# Mutating a minibinder against a TetR-family regulator

The target is a TetR-family transcriptional regulator from Alphaproteobacteria, possibly just one domain of it. The binder is a helical miniprotein of 68 residues.

Target sequence: MTEIATRAGASIGSLYQYYPTKELIAAEVHAEYLEELDQALAGLGTESLTPAAMSDALFDTLTAFLARYPAFPTLAARRDIETSRKLASRARLEESLEQSLASTRPRLPPAVMPGLAVMVLQQIKMVVALEASGREEDRHAIDHIRTMVRRYLVPD

Starting binder: SDDEALRRLRRRLEASDNPREMYAIAQRYLEERYEEIIRRGGDSPASRAEYKRIRPEAFDILAQVLFQ

Here is the predicted structure of the unmutated complex.
């Protein structure tokens, strides 16, 4: 029991010892979401995708994530989650995105790579913010963001 | 089914007005689901992946109820 709990999620036993505030719960749930998103984005780097397929996969992954976790946009907008936690999560997502973007075949031009992961992450954050609104016009803006990124990665 | 289990979790959370109790309910749900997964398939990569998929779903329902 104890060994298995440790391997699958050691926090099960330790969490029974805490009676957290709403703010601490929000921080924990936010971390769970970002771990899931980070793993999904990093997983794309193992697939040898073309640049076009990578762009489509990034946004399809995000769309599926938002559909699966309806509370995520609300939590991502909260200001009571500690800033250092948000900065660490951003750095991890940037690293995963950089590795995945660097993994495309054919490779993206070296001149495009500086700052690319940062730019893509900002587009992801904007999509999350637009989804939180629920407005039809904001859903159209999301479609435009996807198109703009795809065209940038696959210029014709 | 998994969908029925999540609907049952939601109902239990909605019956509570105490964040401490809600958090405990979600954690107990996860413990029970983990034990069921291990009983069914042992400690395997597939079992660990299934739990990793279930865990954020439970926390999302908690977040929906707690922060709505």
């Amino acid at each position: 029991m104890t060994e298995i709990a440790t391997r699958a999620g050691a926090s099960i036993g330790s969490l029974y010892q805490y009676y957290p505030t709403k703010e601490l719960i929000a921080a924990e749930v936010h971390a769970e979401y970002l771990e899931e998103l980070d793993q999904a984005l990093a997983g794309l780097g193992t697939e040898s995708l073309t640049p076009a397929a990578m762009s489509d996969a990034l946004f399809d992954t995000l769309t599926a994530f938002l559909a699966r976790y309806p509370a995520f946009p609300t939590l991502a907008a909260r200001r009571d989650i500690e800033t250092s936690r948000k900065l660490a999560s951003r750095a991890r997502l940037e690293e995963s995105l950089e590795q995945s973007l660097a993994s495309t075949r054919p490779r993206l031009p070296p001149a495009v790579m500086p700052g690319l992961a940062v730019m893509v992450l900002q587009q992801i954050k904007m999509v999350v913010a637009l989804e939180a609104s629920g407005r039809e016009e904001d859903r159209h803006a999301i479609d435009h963001i996807r198109t703009m990124v795809r065209r940038y990665l696959v210029p014709d | 089914s998994d969908d029925e289990a999540l609907r049952r979790l939601r109902r239990r959370l909605e019956a509570s007005d105490n964040p401490r109790e809600m958090y405990a309910i979600a954690q107990r749900y996860l413990e029970e689901r983990y034990e069921e997964i291990i009983r069914r398939g042992g400690d395997s990569p597939a079992s660990r992946a299934e739990y990793k998929r279930i865990r954020p779903e439970a926390f999302d329902i908690l977040a929906q109820v707690l922060f709505q």

The site on the target is mostly helical, combining hydrophobic residues (Ile25, Val29, Leu75), tyrosines (Tyr33, Tyr69) and charged residues (Lys22, Glu28, Glu32, Glu36, Arg68, Arg78). The binder faces it with its second and third helices.

All structures and binding outcomes here are computational estimates, and none has been measured. Each round mutates the running best, initially the starting binder, and is compared with it.

## Round 1: Tyr51Val and Arg55Trp

Problem: What do Tyr51Val and Arg55Trp do in the binder's third helix?

Solution: The variant is predicted to bind far worse and is dropped. Tyr51 rests against target Ala8, while Arg55 hydrogen-bonds to target Ser11 and forms salt bridges with Glu28 and Glu32. The variant cannot be placed reliably. Losing a positive charge beside two glutamates is a plausible cause, though the mutations are not tested separately.

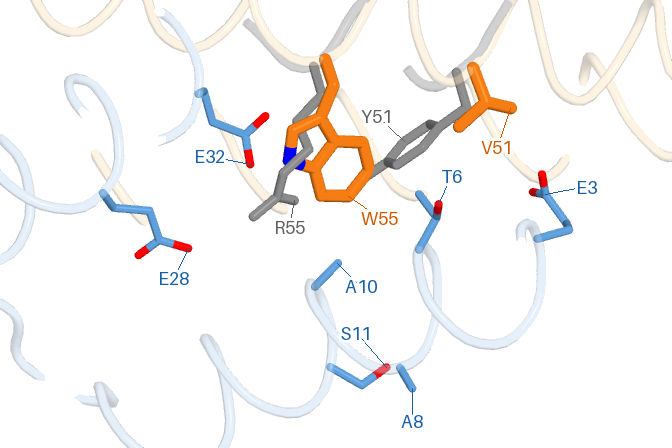
Arg55Trp and Tyr51Val near target Ala8, Ser11, Glu28 and Glu32, with old side chains gray, new ones orange and target residues blue. These views use one predicted model apiece and draw its polar contacts as dashes; the discussion ignores those that don't recur across predictions.

## Round 2: Glu31Lys and Leu66Thr

Problem: How does the binder fare with Glu31Lys in helix 2 and Leu66Thr in helix 3?

Solution: It is expected to be a weaker binder, so neither mutation stays. Glu31 only grazes the target, and lysine finds no lasting partner. Leu66 touches target Lys22 and Ile25 and hydrogen-bonds to Lys22 through its backbone; the shorter, polar threonine keeps only the Lys22 packing. That loss may matter most, although contacts also shift elsewhere.

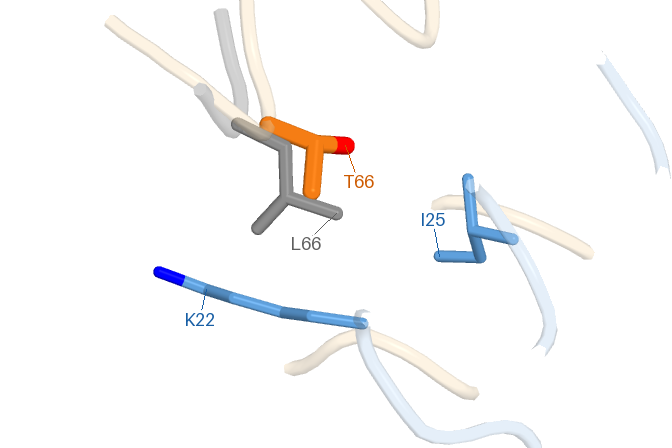
Leu66Thr beside target Lys22 and Ile25.

## Round 3: Glu35Ala

Problem: What follows from Glu35Ala in the binder's second helix?

Solution: Predicted binding is about the same, and the running best stands. Neither side chain consistently reaches the target, which probably explains why the charge is dispensable.

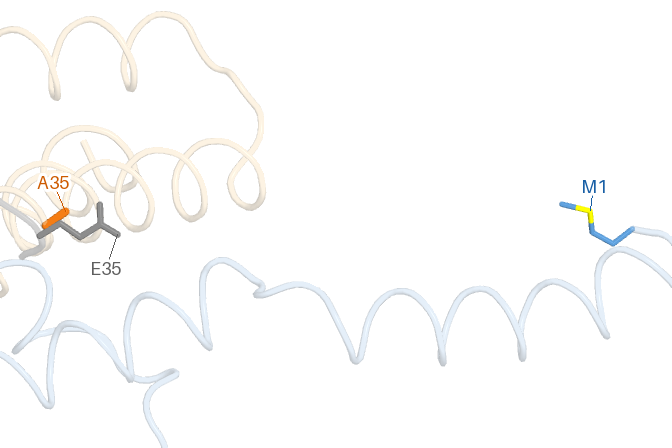
Glu35Ala with target Met1.

## Round 4: Tyr23Val

Problem: How does Tyr23Val, in helix 2, affect the binder?

Solution: The variant is predicted to bind more weakly and is set aside. Tyr23 lies against target Pro20, Ile25 and Glu28, hydrogen-bonding to the last. Valine touches target Leu15, Tyr16 and Ile25 but cannot form that bond, and binder Arg55 also loses its salt bridge to Glu28. The new hydrophobic contacts apparently fail to replace the polar ones.

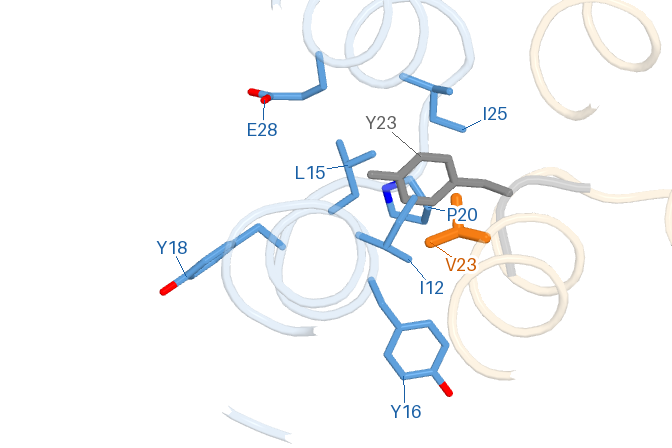
Tyr23Val among target Leu15, Tyr16, Pro20, Ile25 and Glu28.

## Round 5: Pro56Leu

Problem: What happens with Pro56Leu in the binder's third helix?

Solution: This is expected to be a stronger binder and becomes the running best. Proline reaches only target Tyr69, whereas leucine also meets Glu32, Tyr33 and Glu36. Binder Asp60 gains contact with target Ala71, while binder Tyr34 loses target Ile4. Leucine probably fills the space between the tyrosine rings and the glutamates' carbon chains, and it generally suits a helix better than proline.

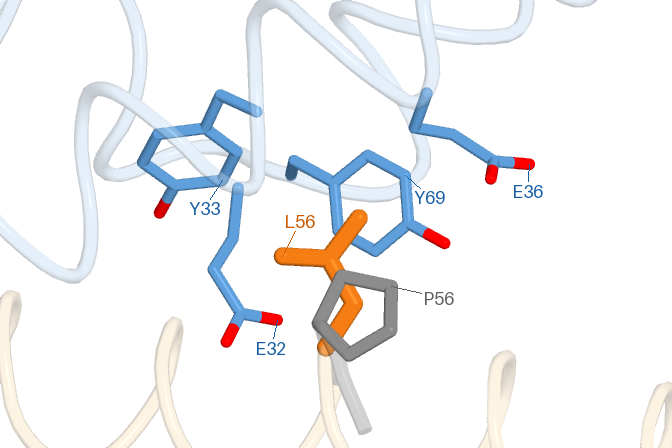
Pro56Leu among target Glu32, Tyr33, Glu36 and Tyr69.

## Round 6: Leu56His

Problem: What does Leu56His do at that same position?

Solution: Predicted binding is far worse, so leucine stays. Its contacts with target Glu32, Tyr33, Glu36 and Tyr69 give way to a complex too uncertain to interpret. A flat, polar ring may fit this space poorly.

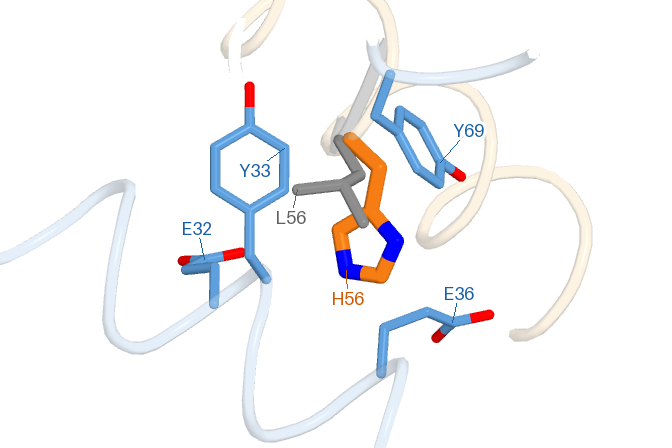
Leu56His, overlaid on the earlier pose, with target Glu32, Tyr33, Glu36 and Tyr69.

## Round 7: Phe59Arg and Leu62Val

Problem: How do Phe59Arg and Leu62Val play out in helix 3?

Solution: The pair leaves predicted binding roughly unchanged and is not adopted. Arginine retains phenylalanine's contacts with target Val29 and Glu32 and adds salt bridges to Glu28 and Glu32. Valine, shorter than leucine, nearly loses target Ile25. A gain and a loss may cancel, or both may be minor.

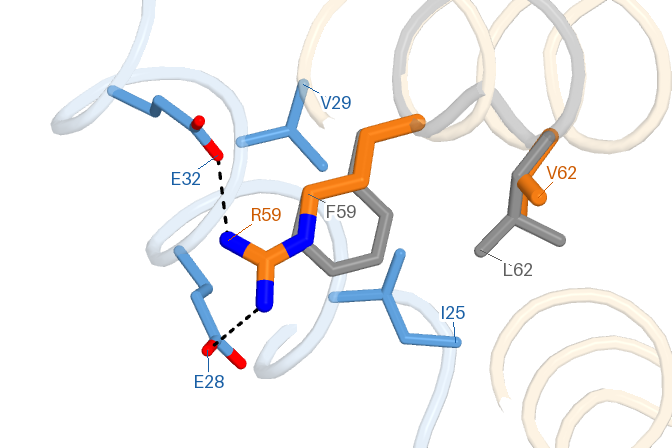
Phe59Arg and Leu62Val near target Ile25, Glu28, Val29 and Glu32, with the old binder overlaid on the new pose.

## Round 8: Leu56Asn and Ala63Gly

Problem: What comes of combining Leu56Asn and Ala63Gly in helix 3?

Solution: The result is expected to be a much weaker binder and is discarded. Leu56 sits by target Tyr33 and Tyr69, and Ala63 against target Leu75; the variant has no dependable binding position. Both mutations remove hydrophobic surface, and glycine can loosen a helix, so either could be responsible.

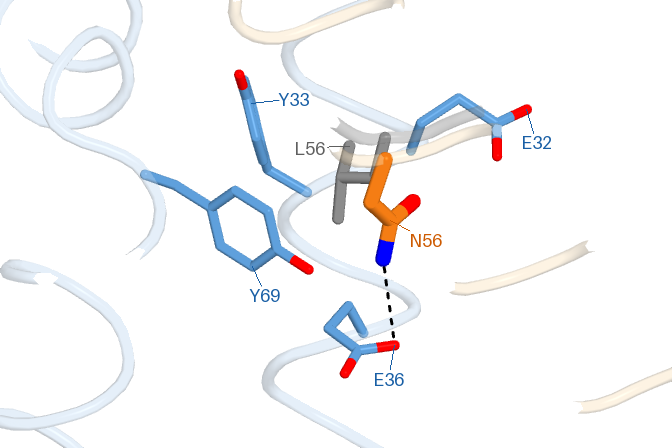
Leu56Asn beside target Glu32, Tyr33, Glu36 and Tyr69.

## Round 9: Pro19Glu, Arg20Phe, Leu66Asn and Gln68Met

Problem: How does the binder respond to Pro19Glu and Arg20Phe in helix 2, Leu66Asn in helix 3 and Gln68Met at its tail?

Solution: It is predicted to bind worse, and the running best remains. Glu19 keeps proline's contact with target Lys22, Phe20 trades target Tyr19 for Pro20, and Met68 newly reaches target Ala71 and Thr74. Asn66 touches target Lys22 but loses the backbone hydrogen bond and target Ile25, while binder Asp60 loses packing with Ala71. The echo of round 2 makes position 66 a suspect, without isolating it.

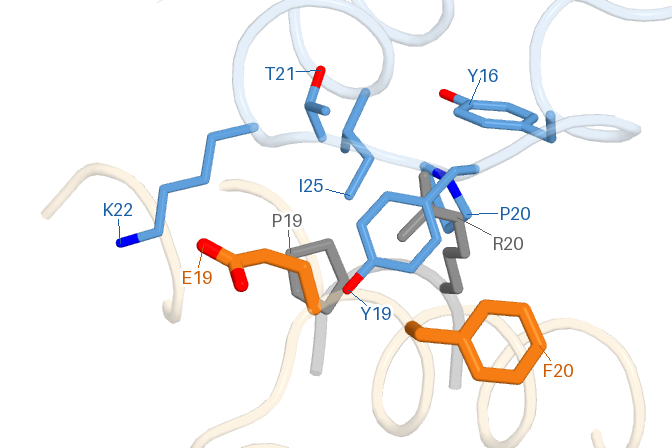
Arg20Phe and Pro19Glu near target Tyr19, Pro20 and Lys22.

## Round 10: Leu56Phe

Problem: What is the effect of Leu56Phe in helix 3?

Solution: The variant is predicted to bind far more weakly and is rejected. Leucine nestles against target Glu32, Tyr33, Glu36 and Tyr69, but phenylalanine yields no trustworthy complex. Hydrophobicity alone seems insufficient: like histidine, it may be too bulky or rigid here.

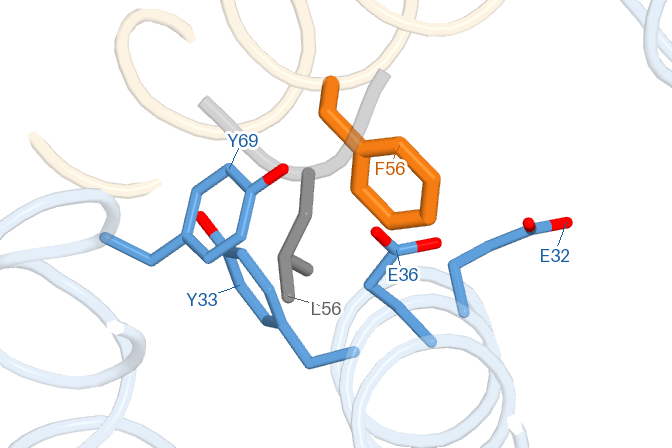
Leu56Phe with target Glu32, Tyr33, Glu36 and Tyr69.

## Round 11: Tyr23Met

Problem: Where does Tyr23Met, in helix 2, leave the binder?

Solution: Weaker binding is predicted, so tyrosine stays. Like valine, methionine meets target Leu15, Tyr16 and Ile25 while giving up Pro20 and the Glu28 hydrogen bond. Binder Leu30 and Tyr51 gain contacts, but Leu62 loses target Ile25. Both replacements suggest that this position benefits from a long side chain with a polar tip.

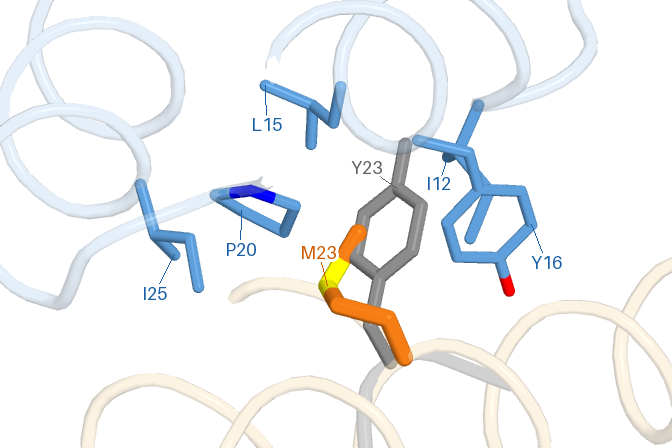
Tyr23Met near target Leu15, Tyr16, Pro20 and Ile25, with the old binder overlaid on the new pose.

## Round 12: Arg53Thr and Phe67Tyr

Problem: What do Arg53Thr and Phe67Tyr bring to helix 3?

Solution: The design is predicted to bind more tightly and takes over as the running best. Arg53 holds a positive charge near target Arg68, whereas neutral threonine just brushes Arg68 and Tyr69. Tyr67 keeps phenylalanine's contacts with target Lys22, Ala26, Leu75 and Arg78, adding Thr74 and a hydrogen bond to Arg78. Reduced repulsion, the new bond or both could explain the gain.

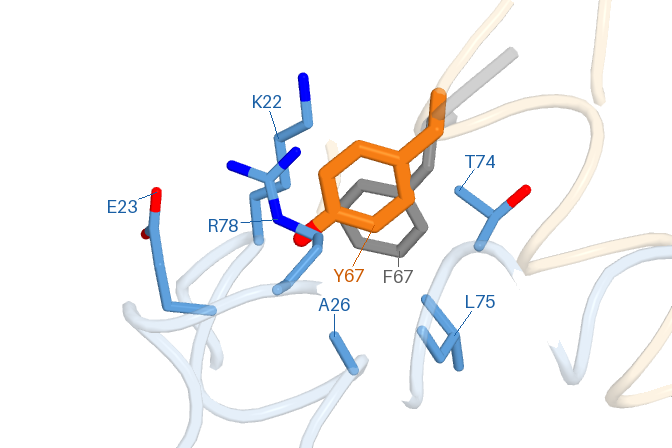
Phe67Tyr among target Lys22, Ala26, Thr74, Leu75 and Arg78.

## Round 13: Lys52His and Leu56Gly

Problem: How do Lys52His and Leu56Gly affect binding through helix 3?

Solution: This variant is expected to be a far weaker binder and goes no further. Lys52 forms a salt bridge with target Glu36 and a hydrogen bond with Gln39; histidine only skims Glu36. Glycine reduces leucine's broad contact to a faint touch on target Tyr69. Two neighboring anchors disappear together, which probably accounts for the drop.

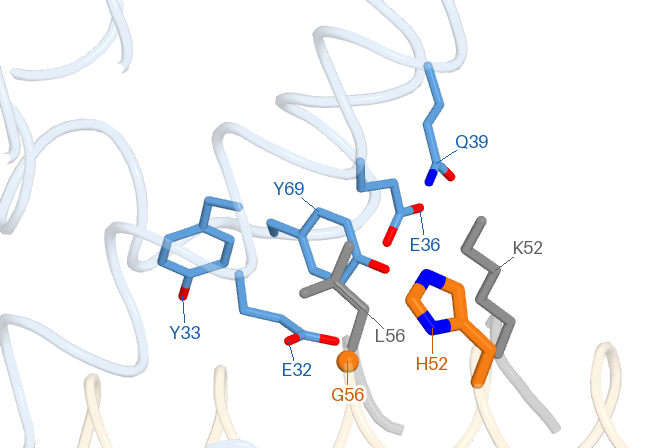
Leu56Gly and Lys52His near target Tyr33, Glu36, Gln39 and Tyr69.

## Round 14: Pro19Glu, Lys52Gln, Phe59Ile and Leu62Tyr

Problem: What results from Pro19Glu in helix 2 with Lys52Gln, Phe59Ile and Leu62Tyr in helix 3?

Solution: Much worse binding is predicted, and none is kept. The original residues meet target Lys22 (Pro19), Glu36 and Gln39 (Lys52), Val29 and Glu32 (Phe59), and Ile25 (Leu62). The variant's placement is unreliable, so contacts cannot identify the cause. Lost charge at 52 and crowding at 62 are possibilities.

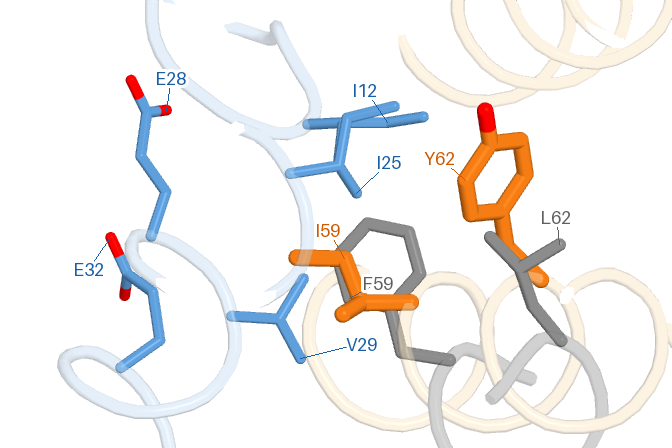
Phe59Ile and Leu62Tyr near target Ile25, Glu28, Val29 and Glu32.

## Round 15: Phe59Asn and Ala63Ile

Problem: What changes with Phe59Asn and Ala63Ile in helix 3?

Solution: The variant is predicted to bind about equally well, leaving the running best in place. Asn59 still touches target Val29 and hydrogen-bonds to Glu32 instead of lying against it. Ile63 extends alanine's contact with target Leu75 to Ala26, Val29 and Ala71, while binder Tyr67 loses Leu75. Fuller packing at 63 may offset the lost ring at 59.

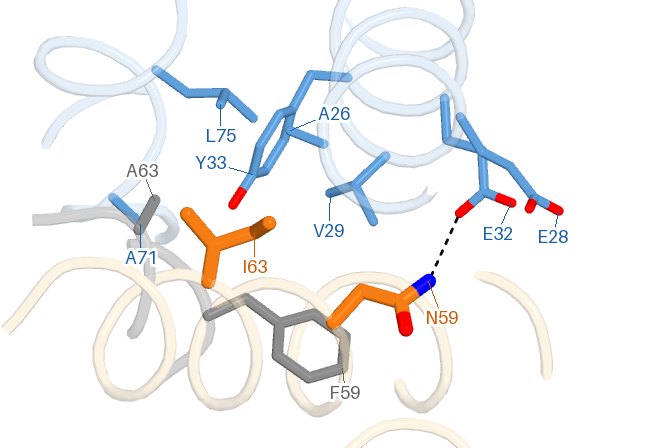
Ala63Ile and Phe59Asn among target Ala26, Val29, Glu32, Ala71 and Leu75.

## Round 16: Arg20Thr, Arg55Val, Leu56Thr and Ala63Ser

Problem: How does Arg20Thr in helix 2 fare alongside Arg55Val, Leu56Thr and Ala63Ser in helix 3?

Solution: The combination is predicted to bind much more weakly and is abandoned. Beforehand, Arg20 touches target Pro20, Arg55 pairs with Glu32, Leu56 lies by Tyr33 and Tyr69, and Ala63 meets Leu75. No credible complex emerges afterward. Removing a salt bridge while making two hydrophobic positions polar may be too much at once.

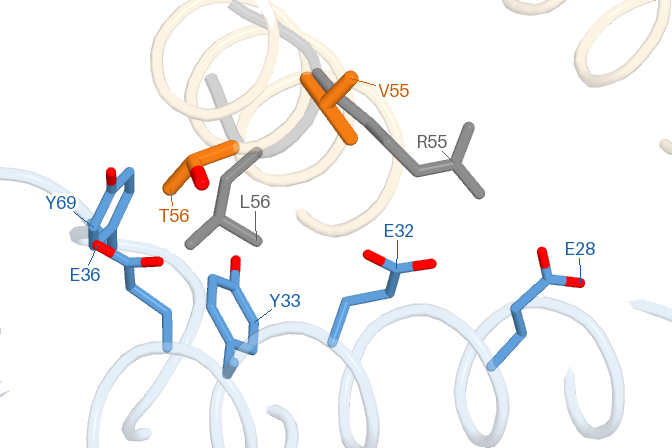
Leu56Thr and Arg55Val, overlaid on the earlier pose, near target Glu32, Tyr33, Glu36 and Tyr69.

## Round 17: Ser44Thr

Problem: What does Ser44Thr do in the loop between helices 2 and 3?

Solution: Predicted binding is essentially level, and serine stays. Neither residue maintains contact with the target, so the extra methyl group presumably has little to affect.

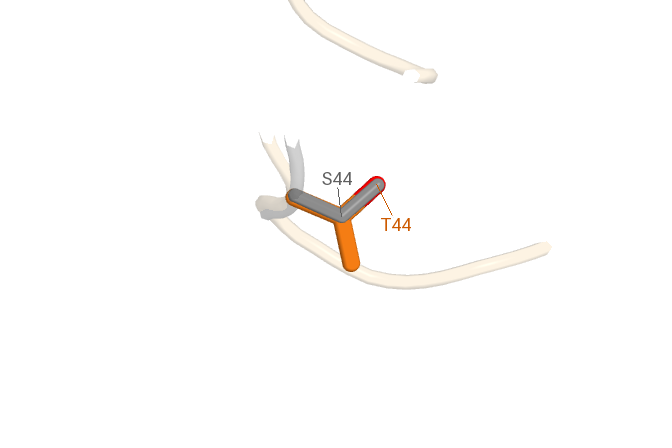
Ser44Thr, with the old binder overlaid on the new pose and no target residue close enough to draw.

## Round 18: Arg20Gly, Tyr23Arg, Lys52Arg and Ala63Ile

Problem: What follows from Arg20Gly and Tyr23Arg in helix 2 plus Lys52Arg and Ala63Ile in helix 3?

Solution: The design is predicted to bind better and is the new running best. Gly20 nearly lets go of target Pro20. Arg23 keeps target Ile25 and adds a salt bridge to Glu28, with which Tyr23 has by now lost its hydrogen bond. Arg52 preserves lysine's bonds to target Glu36 and Gln39. Ile63 again spreads from target Leu75 to Ala26, Val29 and Ala71, as binder Tyr67 loses Leu75. The new salt bridge and fuller packing are plausible contributors, but no mutation can be credited alone.

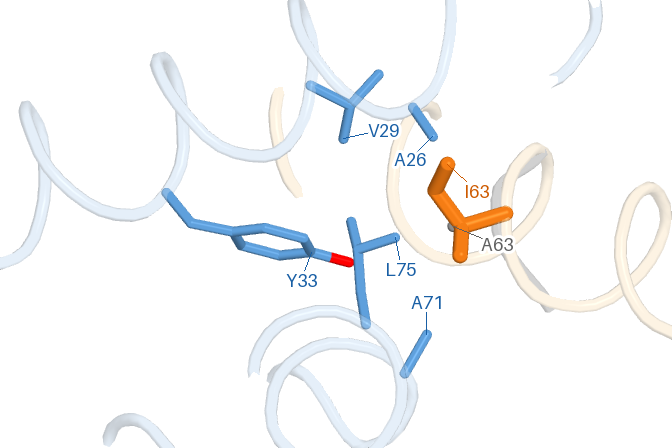
Ala63Ile among target Ala26, Val29, Tyr33, Ala71 and Leu75.

## Round 19: Pro19Ile and Arg52Asn

Problem: How do Pro19Ile in helix 2 and Arg52Asn in helix 3 affect the design?

Solution: It is expected to be a much weaker binder, so both are dropped. Ile19 firms up proline's light contacts with target Pro20, Thr21 and Lys22. Asn52 hydrogen-bonds to target Glu36 but loses the salt bridge and Gln39. Binder Arg23 also loses target Glu28 and Ile25, and Leu62 loses Ile25. Either mutation could be disturbing the wider interface.

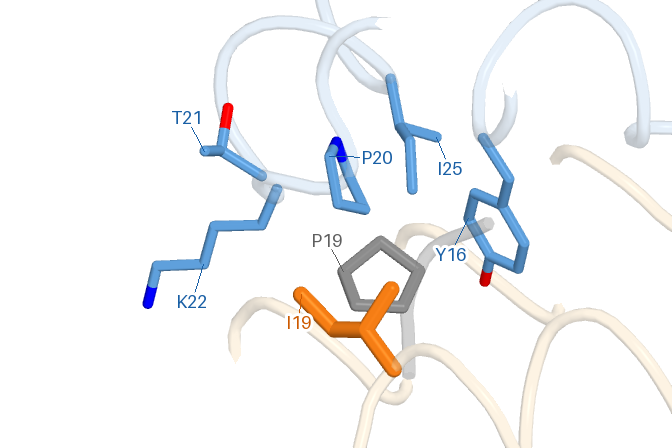
Pro19Ile beside target Pro20, Thr21, Lys22 and Ile25.

## The final design

The best design overall comes from round 18 and carries Arg20Gly, Tyr23Arg, Lys52Arg, Arg53Thr, Pro56Leu, Ala63Ile and Phe67Tyr. It is predicted to bind far better than the starting binder, with a confidently modelled interface.

Final binder: SDDEALRRLRRRLEASDNPGEMRAIAQRYLEERYEEIIRRGGDSPASRAEYRTIRLEAFDILIQVLYQ

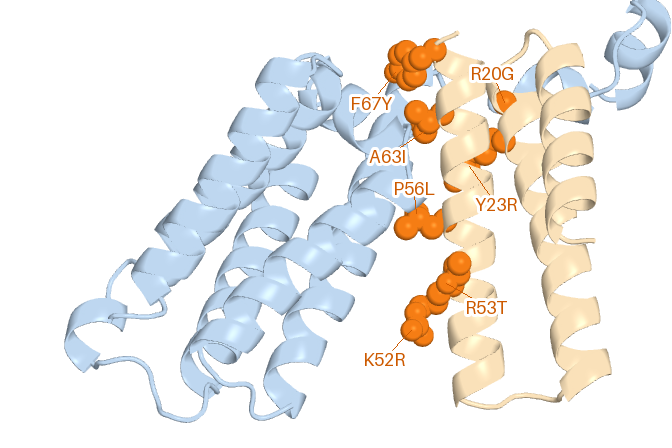
The final complex, with the target pale blue, the binder pale orange and side chains that differ from the start as orange spheres.

## What this target wants from a binder

The predictions favor an interface carried mainly by helix 3. The clearest preference is leucine at binder position 56, against target Tyr33 and Tyr69. Leu62, Ile63 and Leu66 cover the hydrophobic patch around target Ile25, Val29 and Leu75. Position 59 appears more flexible, accepting arginine or asparagine in some combinations.

Around this core, the predictions favor complementary charges: long, positive side chains at binder positions 23, 52 and 55 for target Glu28, Glu36 and Glu32, respectively. Binder Glu57 pairs with target Arg68, beside a neutral residue at 53. Binder Asp60, never mutated, hydrogen-bonds to target Tyr33 and the Ala71 backbone, and an aromatic residue at 67 lies against target Lys22, Ala26 and Arg78.

The predictions disfavor histidine or phenylalanine at 56 and purely hydrophobic replacements at 23. On evidence from combined mutations only, they also disfavor small or polar residues at 56, short polar residues at 66, and loss of positive charge at 52 or 55.